The target is a cupin type-2 domain-containing protein from Alphaproteobacteria.

Target sequence: MAFAGFMDQFPALDFPIPQSVVTTRAIASDAGLVVFFTFHEDFELPAHVHKGQWGSVISGQIELTIDGKTATYGPGDDYDIPSGTSHSVKVTAGTRAVDVFEESDRYGLKA

Starting minibinder sequence: SRAEVVAGFRRAVLAHRRLGVLEFIAAAIDQLRYYYENVAGGDPEALRLLQPAAADLIVRHAPEQRELKRRQ

Computed backbone of the complex, before any changes:
């Protein structure tokens, strides 16, 4: 995504992780939430479940464990996490990704 | 009108519907920027309308492309 400056006009998520670790920019509709993540540090999230999520790695690397199966995703790779499927993630510092959440209120948006 | 801008934007994004997942998202954001800057003249109210339109297209289109890609 060559338009990082333009995307600064999108709201950030009300996200419980400090902006020094991960920066978010998002757009939302009634159908879902599209989030652009920038990871400034190595990041991981333990196993959890929610409604469907899918996404792509723009740059860097994401290690994603879905239903106990681990794979590593690099630039241009897509991943698909079906609704109700347990997953955990490890992200390498410097990674950028876009994720779509089928639950439009998965996260709140900051003004 | 802003409604005509949004309608034009939707058509422009859907012209890219055959792209892969990331490429379609990139095209949608590129078209969002183009319409905001060049058609709407940088009107912040147009941007607020175009953002949910872009999200709607991305969310609806991507499941079809993910399904096709997974079959490949």
């Amino acid at each position: 995504m060559a338009f990082a400056g333009f995307m600064d006009q999108f709201p950030a998520l009300d996200f419980p992780i400090p902006q020094s670790v991960v920066t978010t920019r998002a757009i939302a509709s009634d159908a879902g939430l599209v989030v652009f993540f920038t990871f400034h540090e190595d990041f991981e999230l333990p196993a959890h479940v929610h409604k469907g999520q899918w996404g792509s790695v723009i740059s860097g690397q994401i290690e994603l464990t879905i239903d106990g199966k681990t794979a590593t995703y690099g630039p241009g790779d897509d991943y698909d996490i079906p609704s109700g499927t347990s997953h955990s993630v490890k992200v390498t510092a410097g990674t950028r990704a876009v994720d779509v959440f089928e639950e439009s209120d998965r996260y709140g948006l900051k003004a | 009108s802003r409604a005509e801008v949004v309608a034009g934007f939707r058509r422009a994004v859907l012209a890219h519907r055959r792209l892969g997942v990331l490429e379609f998202i990139a095209a949608a954001i590129d078209q969002l920027r183009y319409y905001y800057e060049n058609v709407a003249g940088g009107d912040p109210e147009a941007l607020r309308l175009l953002q949910p339109a872009a999200a709607d297209l991305i969310v609806r289109h991507a499941p079809e492309q993910r399904e096709l890609k997974r079959r490949q």

All structures and binding outcomes here are computer predictions, with nothing measured.

Round 1 mutates the binder with R33K/A55E, and the predicted effect is strongly negative. In the starting design, Arg33 in helix 2 rests against the target's Phe6, while Ala55 in helix 3 fits against the target strand at Ile27, Ala28 and Ser29. The variant cannot be placed reliably. Crowding a charged glutamate into an alanine's space is a plausible cause, though the mutations are not tested apart. The starting design remains the running best.

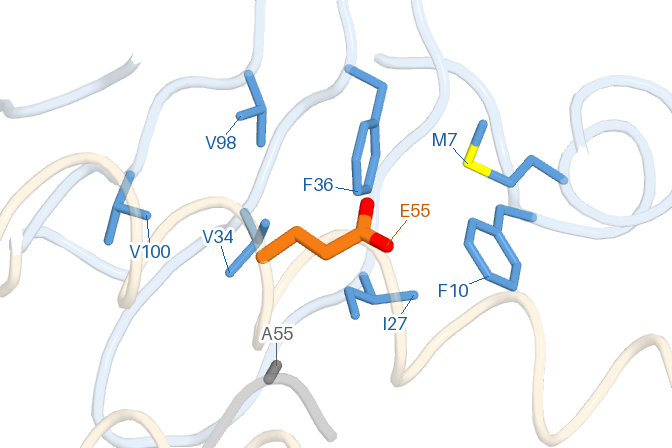
A55E laid onto the earlier pose near target Ile27, Val34 and Phe36, with the old side chain gray, the new one orange and target residues blue. Here and below, any dashes link polar atoms that lie close in one sampled model; a bond that most other predictions lack is treated as absent in the text.

Round 2, A55T/R66H, comes out behind in the prediction. Thr55 keeps alanine's contacts and adds a hydrogen bond to the backbone of target Ala28. Further along helix 3, His66 hydrogen-bonds to the target's Trp54 and Asp78 but gives up arginine's salt bridge to target Asp80. The new bonds may not repay the lost charge pair, or the branched threonine may fit less comfortably.

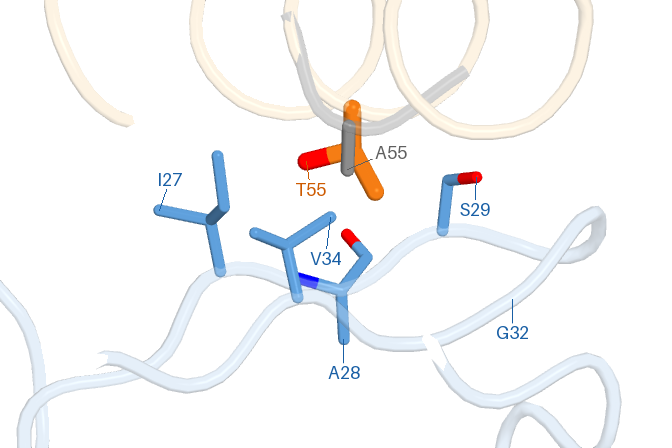
A55T beside target Ile27, Ala28 and Ser29.

In round 3, L47A/V59N is computed to be highly unfavorable. Leu47 had covered the target's Phe6 and Gln9, and Val59 had nestled among target Ala31, Gly32 and Val100. No trustworthy complex emerges for the variant. Shrinking one nonpolar side chain and making another polar probably weakens helix 3's hold on the target.

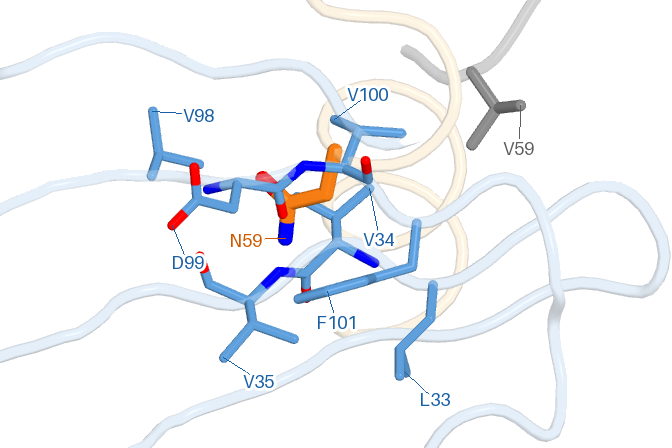
V59N laid onto the earlier pose near target Leu33, Val34 and Val100.

Round 4 brings L22R/R33Q, which is predicted to boost binding. Leu22 in helix 2 touched the target's Met1, Ser56 and Ile58. Arg22 instead lies against target Trp54 and hydrogen-bonds to Ser56 and the backbone of Val57. Arginine can cover a nonpolar surface with its long stem while donating hydrogen bonds from its tip. Since Gln33 simply keeps the contact with target Phe6, Arg22 is the likelier contributor, though it is not isolated. Both mutations enter the running best.

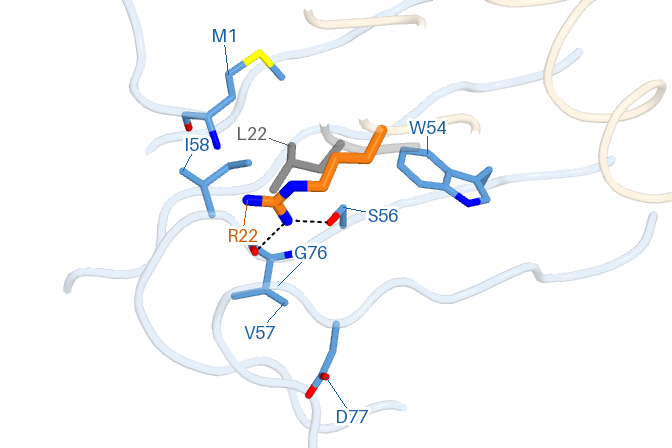
L22R with target Trp54, Ser56, Val57 and Ile58.

With A26M/L32N in round 5, the design is less likely to bind, by the model. In helix 2, Met26 loses alanine's contact with target Met1 and only grazes Phe36. Asn32 still reaches the target's Phe6 but, unlike leucine, misses Phe10. The binder's Arg22 also loses its hydrogen bonds, so the cost may arise at a distance as well as from putting a polar amide beside aromatic rings.

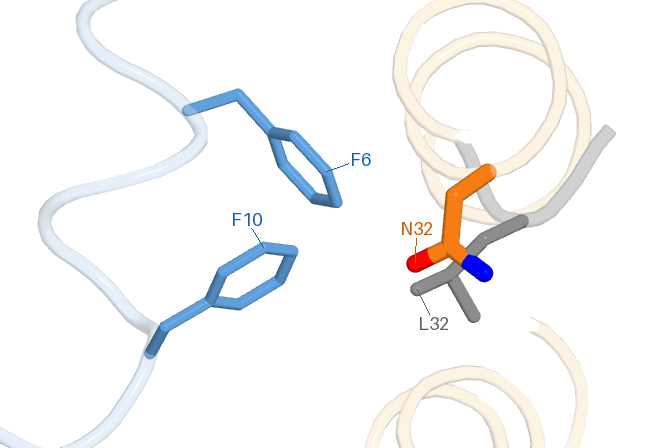
L32N next to target Phe6 and Phe10.

Round 6, A55N/V59H, falls far behind in the prediction. Ala55 and Val59 had sat against the target's Ile27 to Ser29 and the patch around Gly32 and Val100. Neither replacement holds a lasting contact, and the binder shifts position. With the earlier rounds, this suggests that this face of helix 3 lies too close to the target for larger, polar side chains.

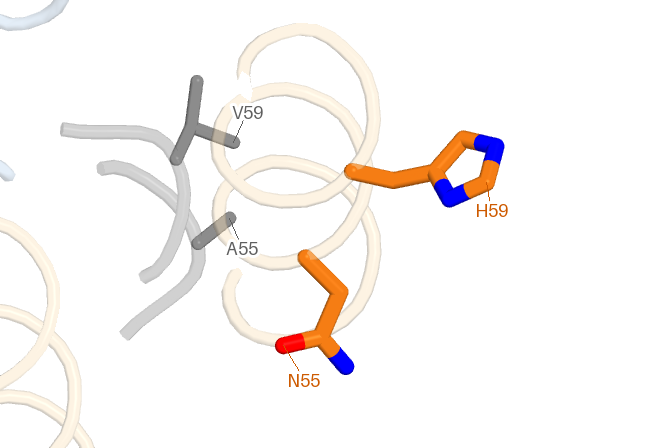
V59H and A55N, with the old binder laid onto the new pose and no target residue near enough to draw.

For I25L/L32A in round 7, the predicted effect is neutral. Leu25 occupies the same hydrophobic site as isoleucine, among the target's Met1, Phe36, Trp54 and Val98. Ala32 retains target Phe6 and lets go of Phe10, which suggests that losing Phe10 does not by itself explain round 5. Neither mutation is kept.

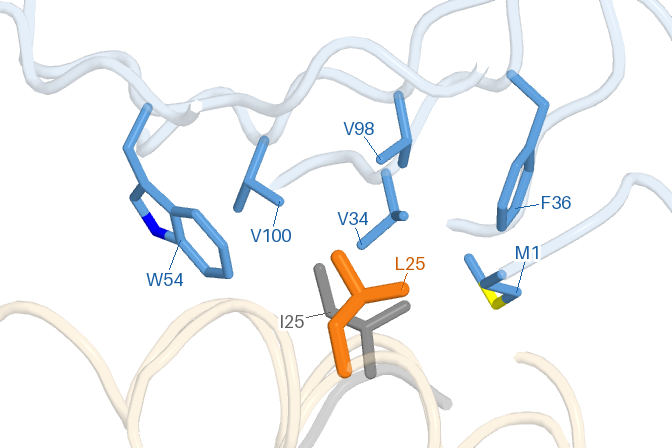
I25L among target Met1, Phe36, Trp54 and Val98.

Round 8 makes the single mutation R22W, which is computed to be unfavorable. Tryptophan finds nonpolar contacts with the target's Ile58 and Val98, but arginine's contact with Trp54 and its hydrogen bonds to Ser56 and Val57 disappear. The binder's Ile25 also parts from target Trp54. This site appears to reward a flexible hydrogen-bond donor over aromatic bulk, and Arg22 stays.

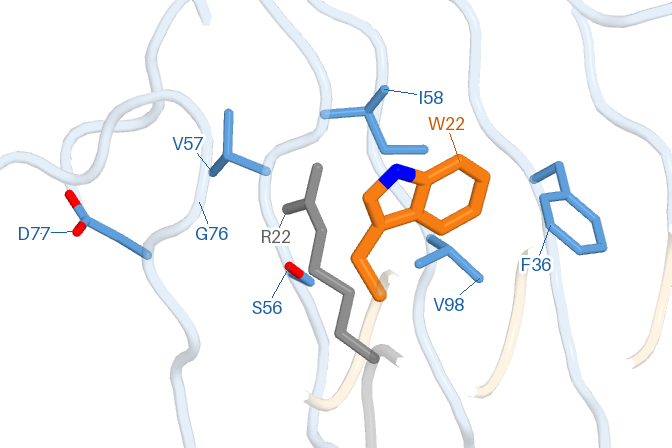
R22W near target Ser56, Val57, Ile58 and Val98.

Round 9's Y36M/R60K leaves predicted binding about where it was. Methionine takes over tyrosine's contact with target Phe6, and Lys60, like the arginine before it, merely brushes target Ala31. An aromatic ring thus seems dispensable at binder position 36, near the end of helix 2. The running best is unchanged.

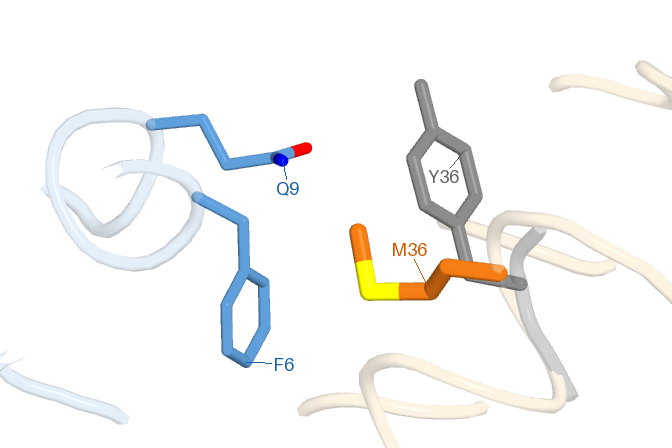
Y36M beside target Phe6 and Gln9.

Q51M, in round 10, comes out level in the prediction. Met51 in helix 3 preserves glutamine's contacts with the target's Phe10 and Ile27 and extends to Pro11. The added nonpolar contact brings no evident benefit, and Gln51 is retained.

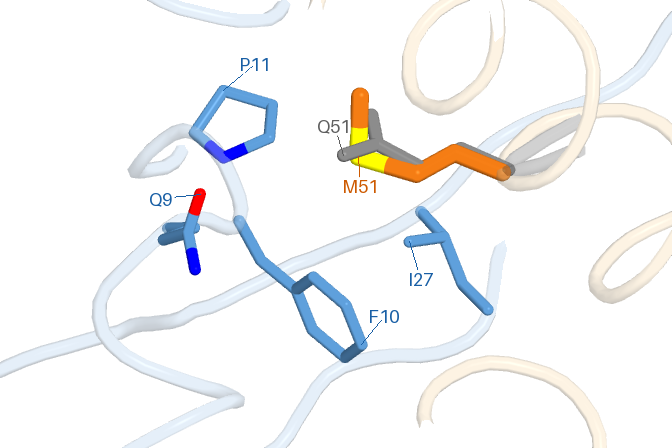
Q51M with target Phe10, Pro11 and Ile27.

In round 11, V21E/Q33A is predicted to diminish binding. Both helix 2 positions keep their partners, Glu21 against target Trp54 and Ala33 against target Phe6. However, Glu21 brings its negative charge close to the target's Asp78. Repulsion is a reasonable explanation, although shortening residue 33 may contribute.

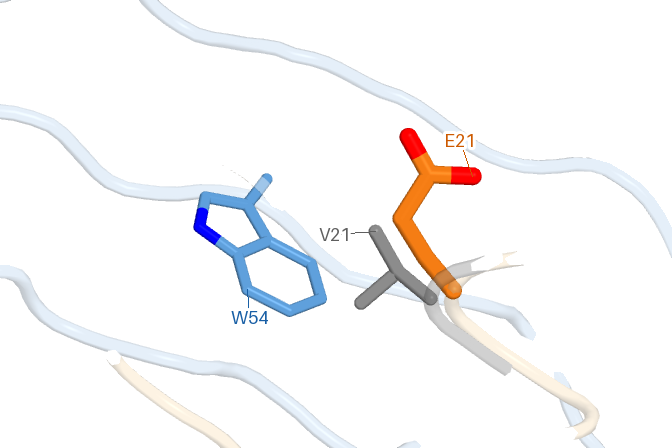
V21E against target Trp54.

Round 12 tests A26K/L32F, with no appreciable change in predicted binding. Lys26 touches target Met1 as alanine did, and Phe32 meets the same target rings as leucine, Phe6 and Phe10. The larger side chains are accommodated but find no new partners, and neither is adopted.

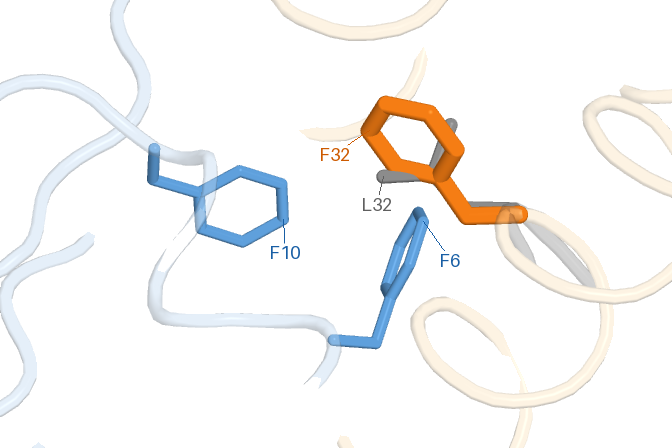
L32F beside target Phe6 and Phe10.

Round 13, A26E/P52E, comes out ahead in the prediction. Glu26 trades alanine's contact with target Met1 for one with Phe3. Pro52 had only skimmed the target's Ala28 and Ser29, whereas Glu52 settles against Ser29, despite the like charge of target Asp30 nearby. The backbone of binder Asp56 also gains a hydrogen bond to that serine. Removing a proline may let helix 3 sit better, but either mutation could be responsible. Both are carried forward.

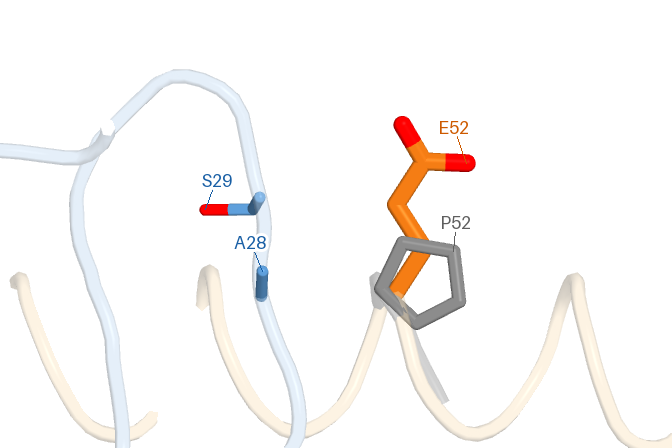
P52E near target Ala28 and Ser29.

Round 14 introduces P63K, and the predicted effect is positive. Lys63 touches the target's Glu102, as proline did, but now offers a positive charge to that acidic residue. No salt bridge is modelled between them, so looser electrostatic attraction or a more regular helix 3 may account for the gain. Meanwhile, the binder's Ile25 and Glu26 return from target Phe3 to Met1. Lys63 joins the running best.

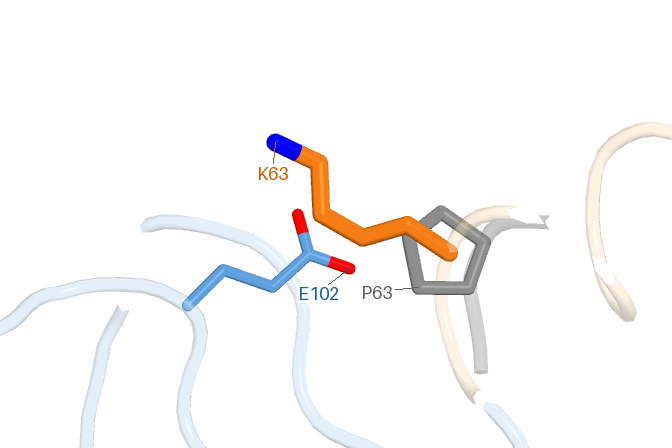
P63K next to target Glu102.

With V21P in round 15, the design is about as likely to bind as before, by the model. Proline keeps valine's contact with target Trp54. Unlike Glu21, it is compact and uncharged, which may be all this position needs. Val21 stays.

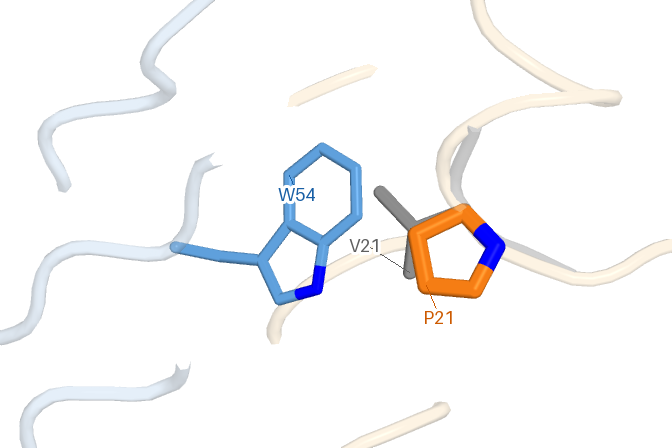
V21P against target Trp54.

Round 16, I25L/I29Y, is computed to be neutral. Leu25 remains in the hydrophobic site but loses target Trp54. One helical turn away, Tyr29 keeps isoleucine's contacts with the target's Met1-proximal Met7 and Phe10 and with Phe36, adds Met1 and Phe6, and hydrogen-bonds to the backbones of Ala2 and Met7. The contacts do not explain why this richer interface gains nothing. Both isoleucines are retained.

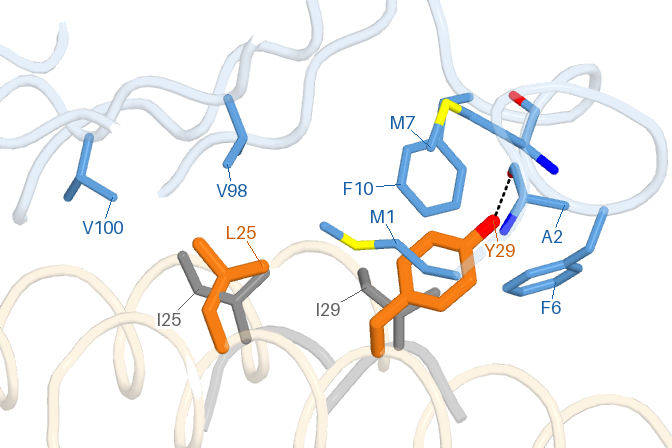
I29Y and I25L with target Met1, Ala2, Phe6, Met7, Phe10 and Val98.

Round 17 tries L32A alone, and predicted binding holds steady. Ala32 again keeps target Phe6 and loses Phe10, while the binder's Ile29 picks up a contact with Phe6. With alanine, leucine and phenylalanine all tolerated, size seems to matter little here. Leu32 remains.

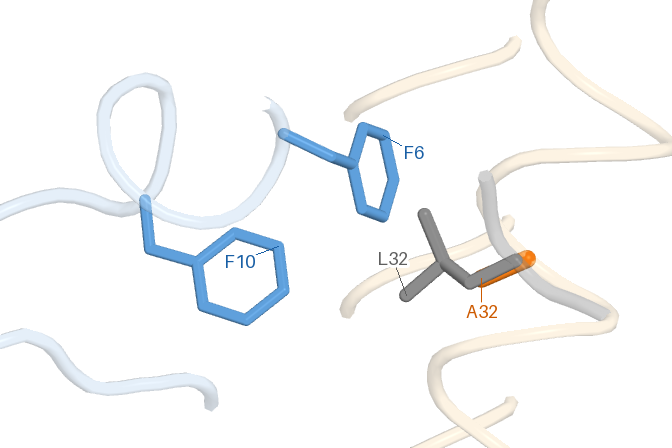
L32A near target Phe6 and Phe10.

In round 18, E52S ties with the running best in the prediction and is not adopted. Glutamate lay against target Ser29, while serine comes only lightly against Ala28 and Ser29. The glutamate side chain therefore seems unnecessary, suggesting that round 13 owed more to removing proline or introducing Glu26.

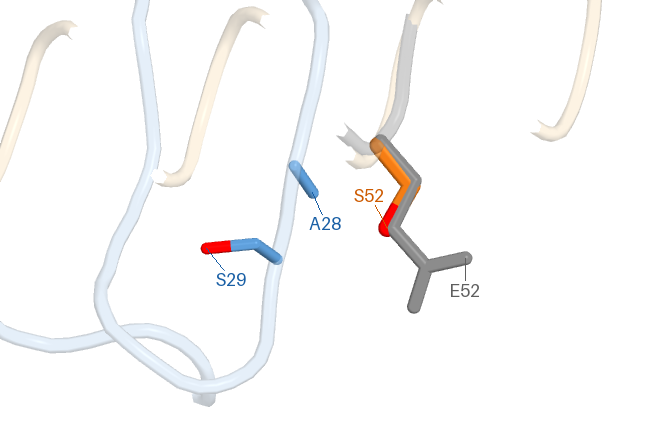
E52S beside target Ala28 and Ser29.

Round 19's I25A/Q33F is predicted to diminish binding sharply. Ile25 filled the space among the target's Met1, Phe36, Trp54 and Val98, but alanine scarcely reaches even Val98. Phe33 maintains the contact with target Phe6, while the binder's Arg22 loses Trp54 and its hydrogen bonds. Since leucine was tolerated at position 25, emptying this hydrophobic site is the likeliest cause, though Phe33 cannot be excluded.

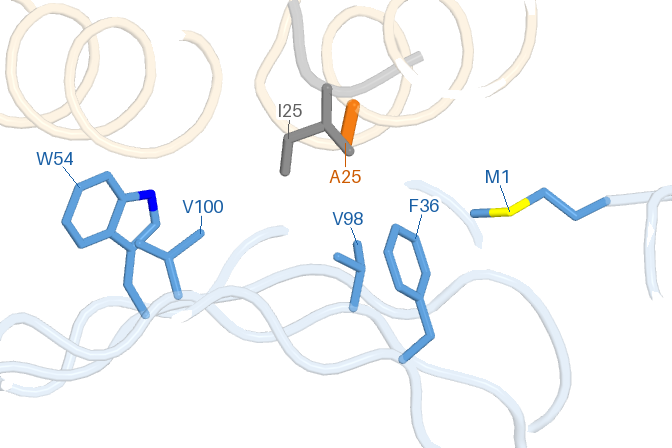
I25A among target Met1, Phe36, Trp54 and Val98.

The best design overall is that of round 14, carrying L22R/A26E/R33Q/P52E/P63K. It comes out far ahead of the start in predicted binding, with a confidently modelled interface.

Final sequence: SRAEVVAGFRRAVLAHRRLGVREFIEAAIDQLQYYYENVAGGDPEALRLLQEAAADLIVRHAKEQRELKRRQ

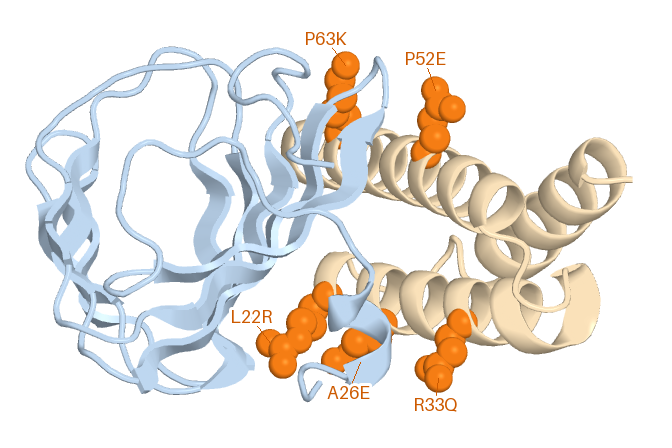
The whole final complex, with the target pale blue, the binder pale orange and side chains that differ from the start as orange spheres.

Against this target, the predictions favor a hydrophobic core of contacts bordered by well-placed positive charges. On binder helix 2, position 25 suits isoleucine or leucine to fill the site around target Phe36 and Val98, and position 29 a large side chain to cover Met7 and Phe10. Position 22 does best with arginine, which reaches the target's Ser56 and the Val57 backbone. On helix 3, the favored pattern is nonpolar Leu47, small Ala55 and compact Val59, followed by Lys63 and Arg66 facing the target's acidic Glu102 and Asp80. Binder positions 32, 36, 51 and 52 allow some variety, and extra contacts alone need not help.

The predictions argue against tryptophan at binder position 22 and proline at 63. On the less direct evidence of paired mutations, they also discourage larger or polar residues at 55 and 59, alanine at 25, loss of the Arg66 salt bridge, and a negative charge at 21 beside the target's Asp78.